# Substitutions in a minibinder against a VRR-NUC domain-containing protein

The surface covered by the binder consisted of a β-strand, nearby helices and short loop segments of a VRR-NUC domain-containing protein from the Patescibacteria group. Isoleucines and a phenylalanine lay along the strand, amid many lysines and arginines. All structures and binding outcomes described here were computed predictions, and none came from an experiment.

Target sequence: MAKRGKIGQARHDGKVQQRLNHYKDQGFSVKADLPDRAKPRKIGGRIPDIVAKKGKQLIVEEIETASTKNSDKDQQTRLREGTKKLGGTFKIIIAK

Starting sequence of the 79-residue binder: AALAVEDGEPPIDKRIAAAEASPENLRLLRRLFRRYPNADAYLYTDGDRTFAAVRVPRRRGRDRYYYMPASEEEFLRLL

The two are predicted to dock like this:
């Protein structure tokens, strides 16, 4: 069973695509958890929505909607701690 | 004290304009997030430092970011 409905999944994936484009436009190498793309590497044992790298910068993002903001705390915690160990910046983005 | 304001998404280690965490600043962030239908809310964590931010899109120019230090718990109360 999907945790999001079809509309919620489209909103989530749409925001992931926007973040991918944002970082690519800034010259980052980006992996995004979107259909037909190679998945990002696991961080803290979990696959994030976005991994962006540029030089020494590592940015890891997890995108939520208002309906999912509190539903995946374990994943958020694992991604946050894994990102910290790698010296990166972790972001949670709540899309409206 | 006023919220820190930047044009464009700043690196988390940027300073000078960083606001102090306060109940007033949290209320201002919440008001900004609610006022603008296309706003996003962000929780930034870099090492032991954590910041809450609200991005307000602009019709022209770079998006405007308002931010302060905040815990994850404070951030979730924004929403």
């Amino acid at each position: 069973m999907a945790k999001r409905g079809k509309i919620g999944q489209a909103r989530h994936d749409g925001k992931v695509q926007q973040r991918l484009n944002h970082y690519k436009d800034q010259g980052f190498s980006v992996k995004a958890d979107l259909p037909d793309r190679a998945k990002p590497r696991k961080i803290g044992g979990r696959i994030p929505d976005i991994v962006a790298k540029k030089g020494k910068q590592l940015i890891v993002e997890e995108i939520e909607t208002a309906s999912t903001k509190n539903s995946d705390k374990d994943q958020q915690t694992r991604l946050r701690e894994g990102t910290k160990k790698l010296g990166g910046t972790f972001k949670i983005i709540i899309a409206k | 004290a006023a919220l820190a304001v930047e044009d464009g998404e700043p690196p988390i280690d940027k300073r000078i304009a960083a606001a102090e965490a306060s109940p007033e600043n949290l209320r201002l962030l919440r008001r900004l997030f609610r006022r603008y239908p296309n706003a996003d809310a962000y929780l930034y964590t870099d090492g032991d430092r954590t910041f809450a931010a609200v991005r307000v899109p602009r019709r022209r120019g770079r998006d405007r970011y308002y931010y302060m230090p905040a815990s994850e718990e404070e951030f979730l109360r924004l929403l």

In the starting model, the binder's second strand paired with the target strand, with backbone hydrogen bonds from binder Ala41, Leu43 and Thr45 to target Ile94, Ile92 and Phe90, respectively. Each variant carried one substitution in the running best and was compared with it.

## 1. Tyr42 to Lys

Binder Tyr42, on the pairing strand, hydrogen-bonded to target Arg19 and rested against target Ile93. In the Tyr42 to Lys variant, the binder's predicted hold on the target was weaker. No reliable placement was obtained, but a positive charge near target Arg19 and Lys91 was plausibly unfavorable. The starting design remained the running best.

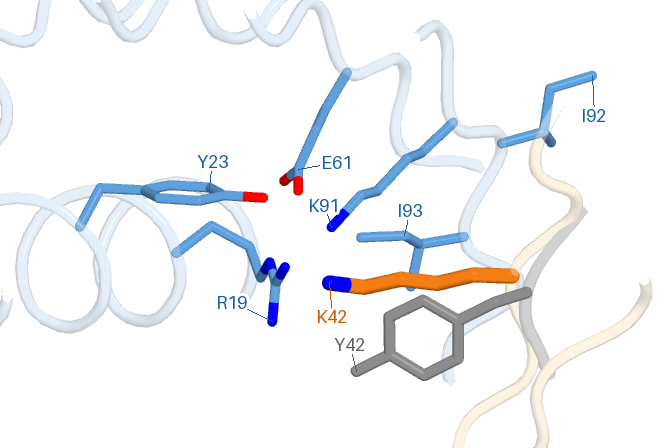
Tyr42 to Lys, laid onto the earlier design's pose, with the old side chain gray, the new one orange and target residues, including Arg19, Lys91 and Ile93, blue. The close-ups each come from a single predicted structure, whose polar contacts are dashed; the text goes by what most predictions agree on, which may be fewer bonds.

## 2. Ala39 to Tyr

Binder Ala39, in the loop before the pairing strand, only grazed target Lys96. Ala39 to Tyr appeared to have no effect on predicted binding and was not retained. The tyrosine made a backbone hydrogen bond with Lys96, and the binder's C-terminal region gained contacts with target Ala66, Lys69 and Ile92. Additional contacts thus did not guarantee a better design.

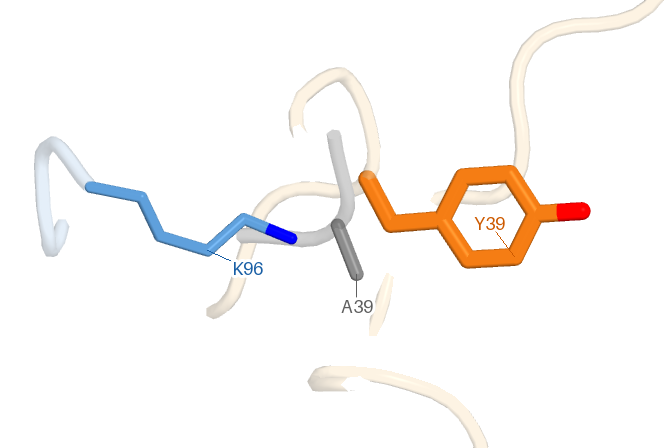
Ala39 to Tyr beside target Lys96.

## 3. Leu43 to Ile

Binder Leu43 met target Ile92 through both backbone pairing and side-chain packing. What Leu43 to Ile produced was essentially unaltered binding in the prediction, and leucine stayed. Isoleucine preserved the backbone bond but lost the packing, while binder Leu76 replaced Phe75 and Leu79 against target Ile94. The intact pairing and this rearrangement may have cushioned the change.

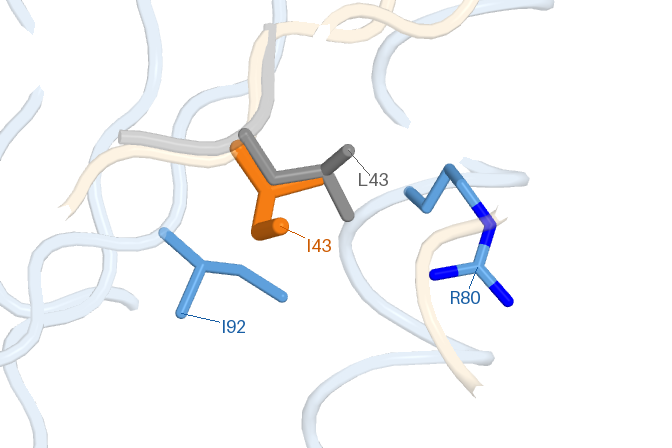
Leu43 to Ile with target Arg80 and Ile92.

## 4. Asp40 to His

Binder Asp40, at the start of the pairing strand, formed a salt bridge with target Lys15. Consider Asp40 to His, which tended to leave computed binding alone. Histidine hydrogen-bonded to the same lysine, perhaps standing in for the charge pair, and the binder's second helix gained contacts with target Lys69 and Ile92. Aspartate was kept.

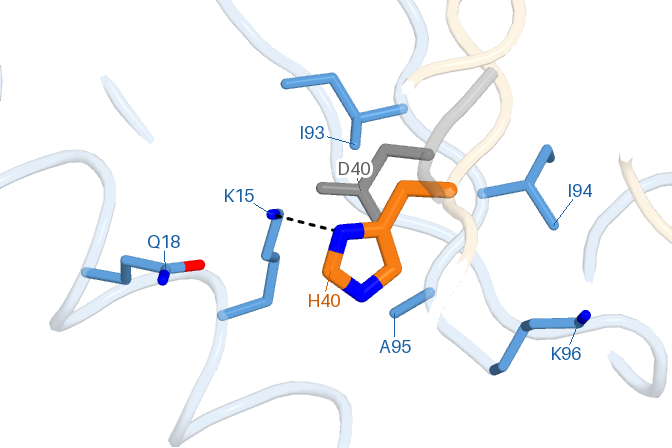
Asp40 to His with target Lys15, Gln18 and Ile93 through Lys96.

## 5. Leu79 to His

Leu79, the binder's last residue, lay against target Lys69 and Ile94. In the Leu79 to His variant, the modelled hold on the target was weaker, so leucine remained. The complex could not be modelled with confidence. A polar imidazole was probably a poorer partner than leucine for Ile94 and the hydrocarbon portion of Lys69.

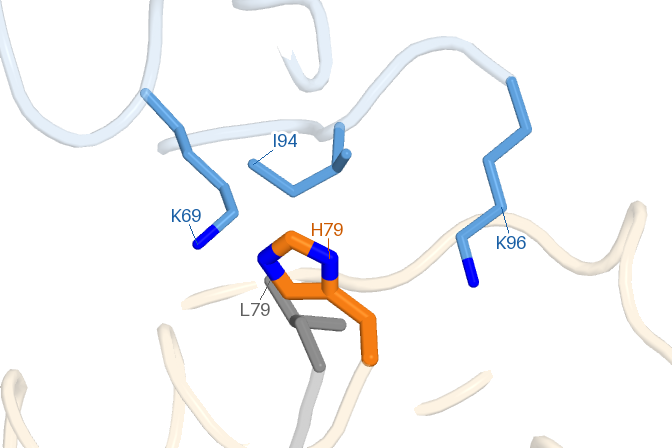
Leu79 to His with target Lys69, Ile94 and Lys96.

## 6. Arg55 to Asp

Binder Arg55, on the third strand, sat close to the like charge of target Lys15. Arg55 to Asp appeared to impair predicted binding and was discarded. The variant had no dependable pose, and the earlier contacts did not explain the result, since charge alone would have favored aspartate.

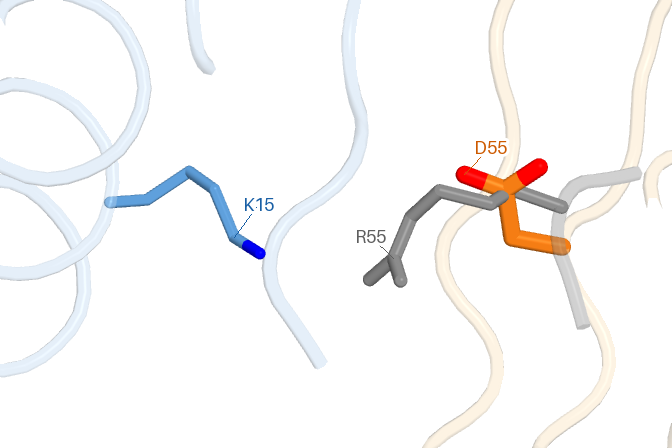
Arg55 to Asp near target Lys15.

## 7. Gly47 to Arg

Binder Gly47, in the loop after the pairing strand, had marginal contact with target Lys84. What Gly47 to Arg produced was about the same computed binding, and glycine was kept. Arginine merely brushed target Lys84 and Gly88, suggesting that its long side chain found little to engage.

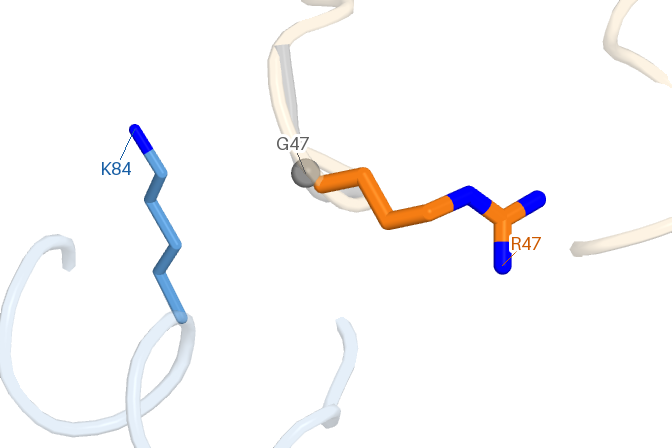
Gly47 to Arg near target Lys84.

## 8. Asp40 to Met

Binder Asp40 still held its salt bridge to target Lys15. Consider Asp40 to Met, which tended to leave predicted binding as it was. Methionine settled against target Ala95, and binder Arg55 no longer approached Lys15. These changes may have offset the lost salt bridge. The substitution was not carried forward.

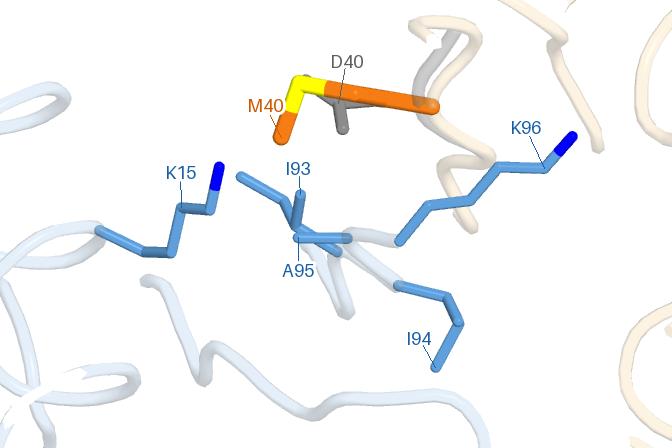
Asp40 to Met with target Lys15 and Ile93 through Lys96.

## 9. Pro37 to Gln

Binder Pro37 lay in a loop just within reach of target Lys96. In the Pro37 to Gln variant, the binder's expected hold on the target was unchanged. Glutamine was equally peripheral, which probably accounted for the lack of effect, and proline stayed.

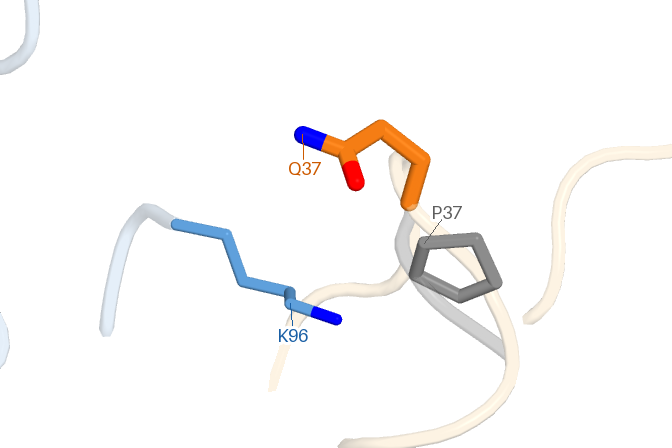
Pro37 to Gln beside target Lys96.

## 10. Ala41 to Leu

Binder Ala41, on the pairing strand, engaged target Ile94 through a backbone hydrogen bond. Ala41 to Leu appeared to improve predicted binding, and the variant became the running best. Leucine kept that bond and added side-chain packing against Ile94, probably covering nonpolar surface that a methyl group could not reach. Elsewhere, target Arg19 gained a salt bridge with binder Asp40 but also came near binder Arg55, and binder Glu72 lost its bridge to target Arg80.

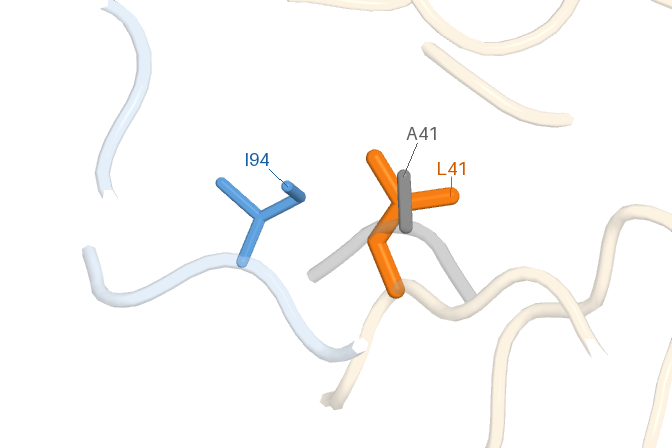
Ala41 to Leu beside target Ile94.

## 11. Asp63 to Ser

Binder Asp63, a loop residue, made only glancing contact with target His22. What Asp63 to Ser produced was no appreciable change in modelled binding, and it was not retained. Serine had no persistent target partner, and binder Tyr44 lost its contact with target Thr89. Position 63 seemed to contribute little to the interface.

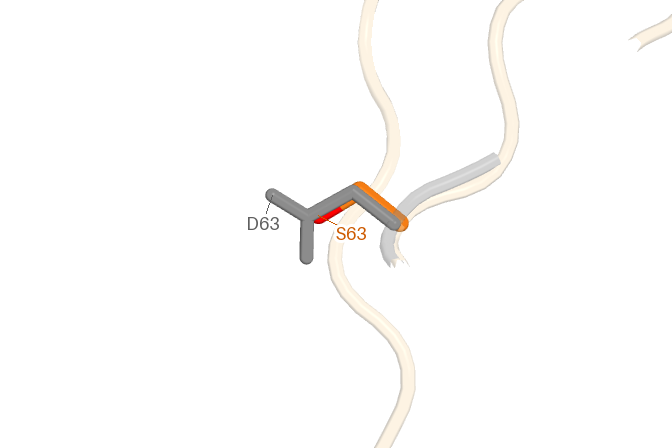
Asp63 to Ser, with the old binder laid onto the new pose and no target residue close enough to be drawn.

## 12. Pro37 to Trp

Binder Pro37 remained at the fringe of the site, by target Lys96. Consider Pro37 to Trp, which tended to leave computed binding alone. Even this large ring scarcely reached Lys96. Salt bridges shifted with no evident net benefit: target Arg19 exchanged binder Asp40 for Glu9, and binder Glu72 rejoined target Arg80. The running best kept proline.

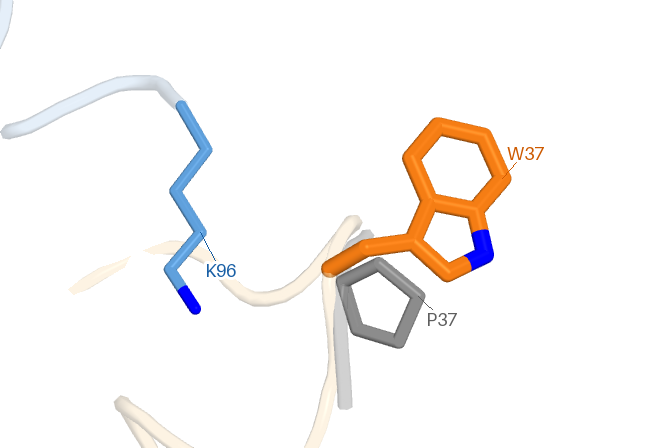
Pro37 to Trp near target Lys96, with the old binder laid onto the new pose.

## 13. Tyr42 to Met

In the running best, binder Tyr42 leaned on target Lys91 and Ile93. In the Tyr42 to Met variant, the predicted hold on the target was stronger, and Met42 was carried forward with Leu41. Methionine retained the Ile93 contact, and its flexible, nonpolar chain may have fitted there better than a rigid ring. Binder Glu9 also gained a hydrogen bond to target His22 and binder Glu72 recovered its bridge to target Arg80, while binder Asp40 and Tyr44 lost contacts with target Arg19 and Thr89, respectively.

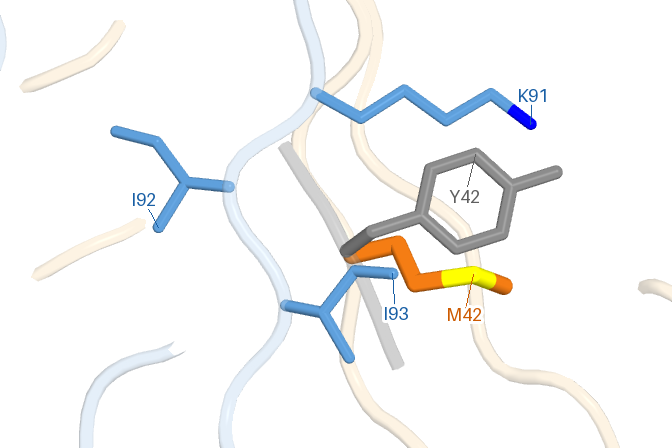
Tyr42 to Met with target Lys91, Ile92 and Ile93.

## 14. Leu43 to Pro

Binder Leu43 occupied the middle of the pairing strand, with its backbone bonded to target Ile92 and its side chain against the same residue. Leu43 to Pro appeared to impair predicted binding severely and was rejected. No trustworthy arrangement of the complex emerged. Proline lacks an amide hydrogen and restricts the backbone, so it probably disrupted the pairing that isoleucine had preserved.

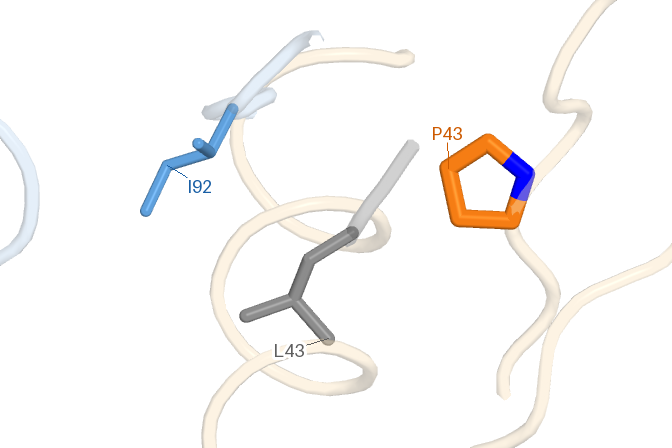
Leu43 to Pro, laid onto the earlier design's pose, beside target Ile92.

## 15. Tyr44 to Glu

Binder Tyr44, also on the pairing strand, lay along target Lys91. What Tyr44 to Glu produced was tighter computed binding, making this variant the running best. Glutamate maintained the packing and added a salt bridge to Lys91, so the gain probably came from engaging the lysine's charged tip as well as its stem. Binder Pro37 gained a backbone hydrogen bond with target Lys96, and binder Asp40 again bridged to target Arg19. Binder Glu9 and Ile12 lost contacts with target His22 and Ile59, respectively.

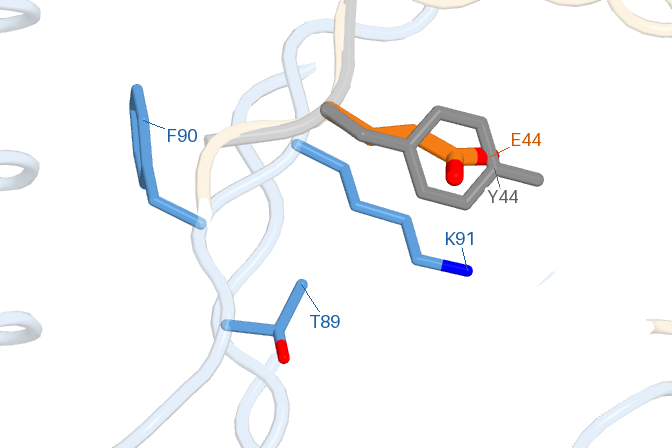
Tyr44 to Glu with target Thr89, Phe90 and Lys91.

## 16. Asp40 to Lys

Binder Asp40 now formed salt bridges with target Lys15 and Arg19 and rested against the latter. Consider Asp40 to Lys, which tended to worsen predicted binding greatly and was discarded. The variant's position on the target was uncertain. Histidine and methionine had been tolerated, although in an earlier background, so repulsion from the target's basic residues probably mattered beyond the simple loss of aspartate.

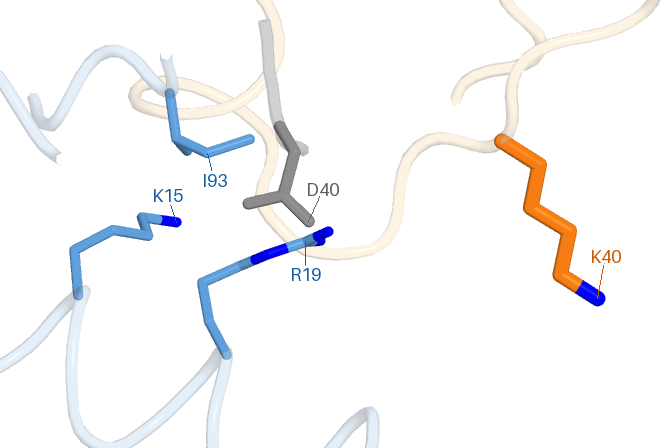
Asp40 to Lys, laid onto the earlier design's pose, with target Lys15, Arg19 and Ile93.

## 17. Pro37 to Asn

Binder Pro37 now made a backbone hydrogen bond with target Lys96. In the Pro37 to Asn variant, the modelled hold on the target was about the same, and proline remained. Asparagine made the same bond, consistent with a position where side-chain identity mattered little.

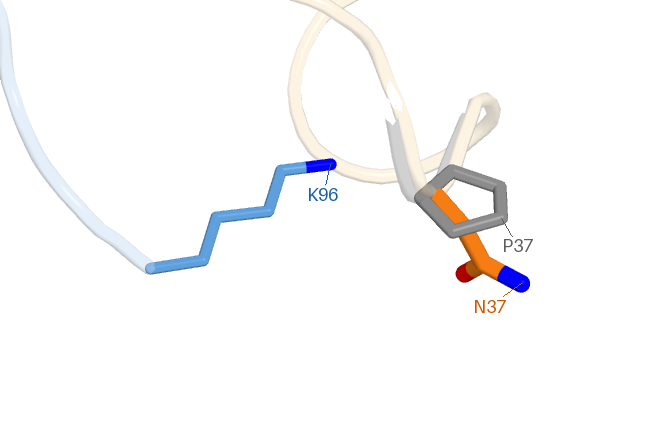
Pro37 to Asn beside target Lys96.

## 18. Met42 to Asp

Binder Met42 sat against target Ile93. Met42 to Asp appeared to impair computed binding by a large margin, so methionine was kept. Aspartate hardly reached target Ile92 or Ile93, and the links from binder Pro37 to target Lys96 and from binder Asp40 to target Arg19 were lost. Together with the lysine variant, this suggested that the position needed nonpolar bulk and suited neither charge.

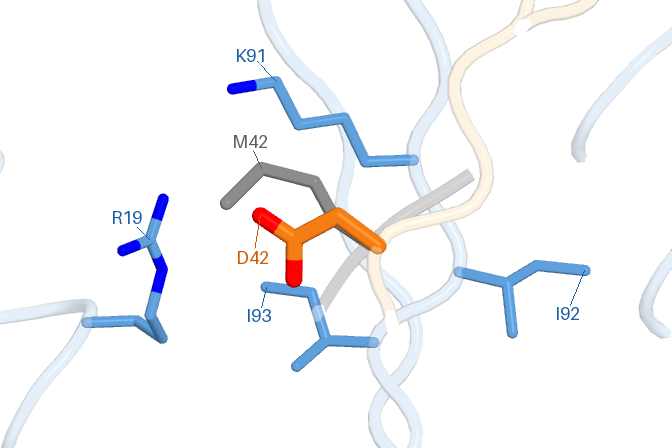
Met42 to Asp with target Arg19, Lys91, Ile92 and Ile93.

## 19. Asp48 to Glu

Binder Asp48, in the loop after the pairing strand, formed a salt bridge with target Lys84. What Asp48 to Glu produced was tighter predicted binding, and the substitution was retained. Glutamate lost the bridge and only skimmed Lys84, while binder Thr45 gained packing against target Phe90. The end of the strand may have seated more closely, but the contacts did not clearly explain the gain.

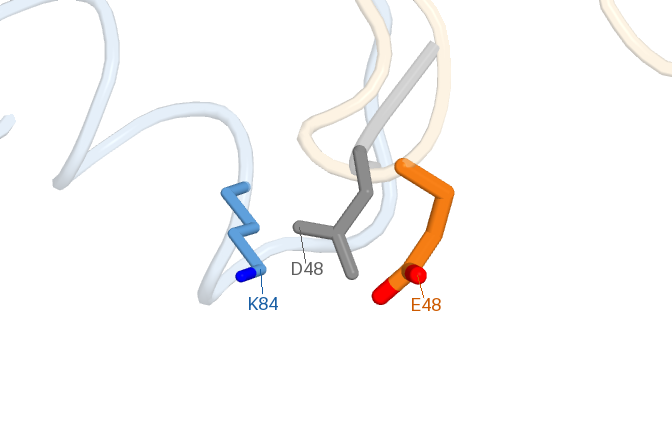
Asp48 to Glu near target Lys84.

## Final design and target preferences

The best design overall combined Ala41 to Leu, Tyr42 to Met, Tyr44 to Glu and Asp48 to Glu. It was predicted to bind far better than the starting design, and its interface was modelled with confidence.

Final sequence: AALAVEDGEPPIDKRIAAAEASPENLRLLRRLFRRYPNADLMLETDGERTFAAVRVPRRRGRDRYYYMPASEEEFLRLL

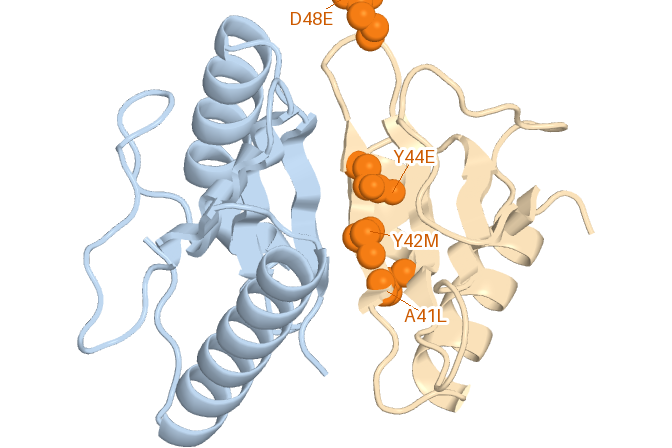
The whole final complex, with the target pale blue, the binder pale orange and side chains that differ from the start shown as orange spheres.

The predictions favored a binder strand whose positions 41, 43 and 45 paired with the backbone of target Ile94, Ile92 and Phe90. Sizeable nonpolar side chains suited the target's isoleucines: leucine at binder position 41, methionine at 42, and leucine or isoleucine at 43. Binder Phe33, Phe75 and Leu79 completed the packing around target Ile94.

Around this core, the favored design set acidic side chains against basic ones, with binder Glu44 and Glu9 at target Lys91, binder Asp40 at target Lys15 and Arg19, and binder Glu72 at target Arg80. Glutamate was also preferred to aspartate at binder position 48, whereas the substitutions tried at loop positions 37, 39, 47 and 63 made little difference.

In the binder, the predictions disfavored proline in the middle of the pairing strand, lysine at 40, either charge at 42 and histidine at 79. Aspartate at 42 or 55 was harmful despite the basic surroundings, so negative charge appeared best placed where it could reach a lysine or arginine without sacrificing packing.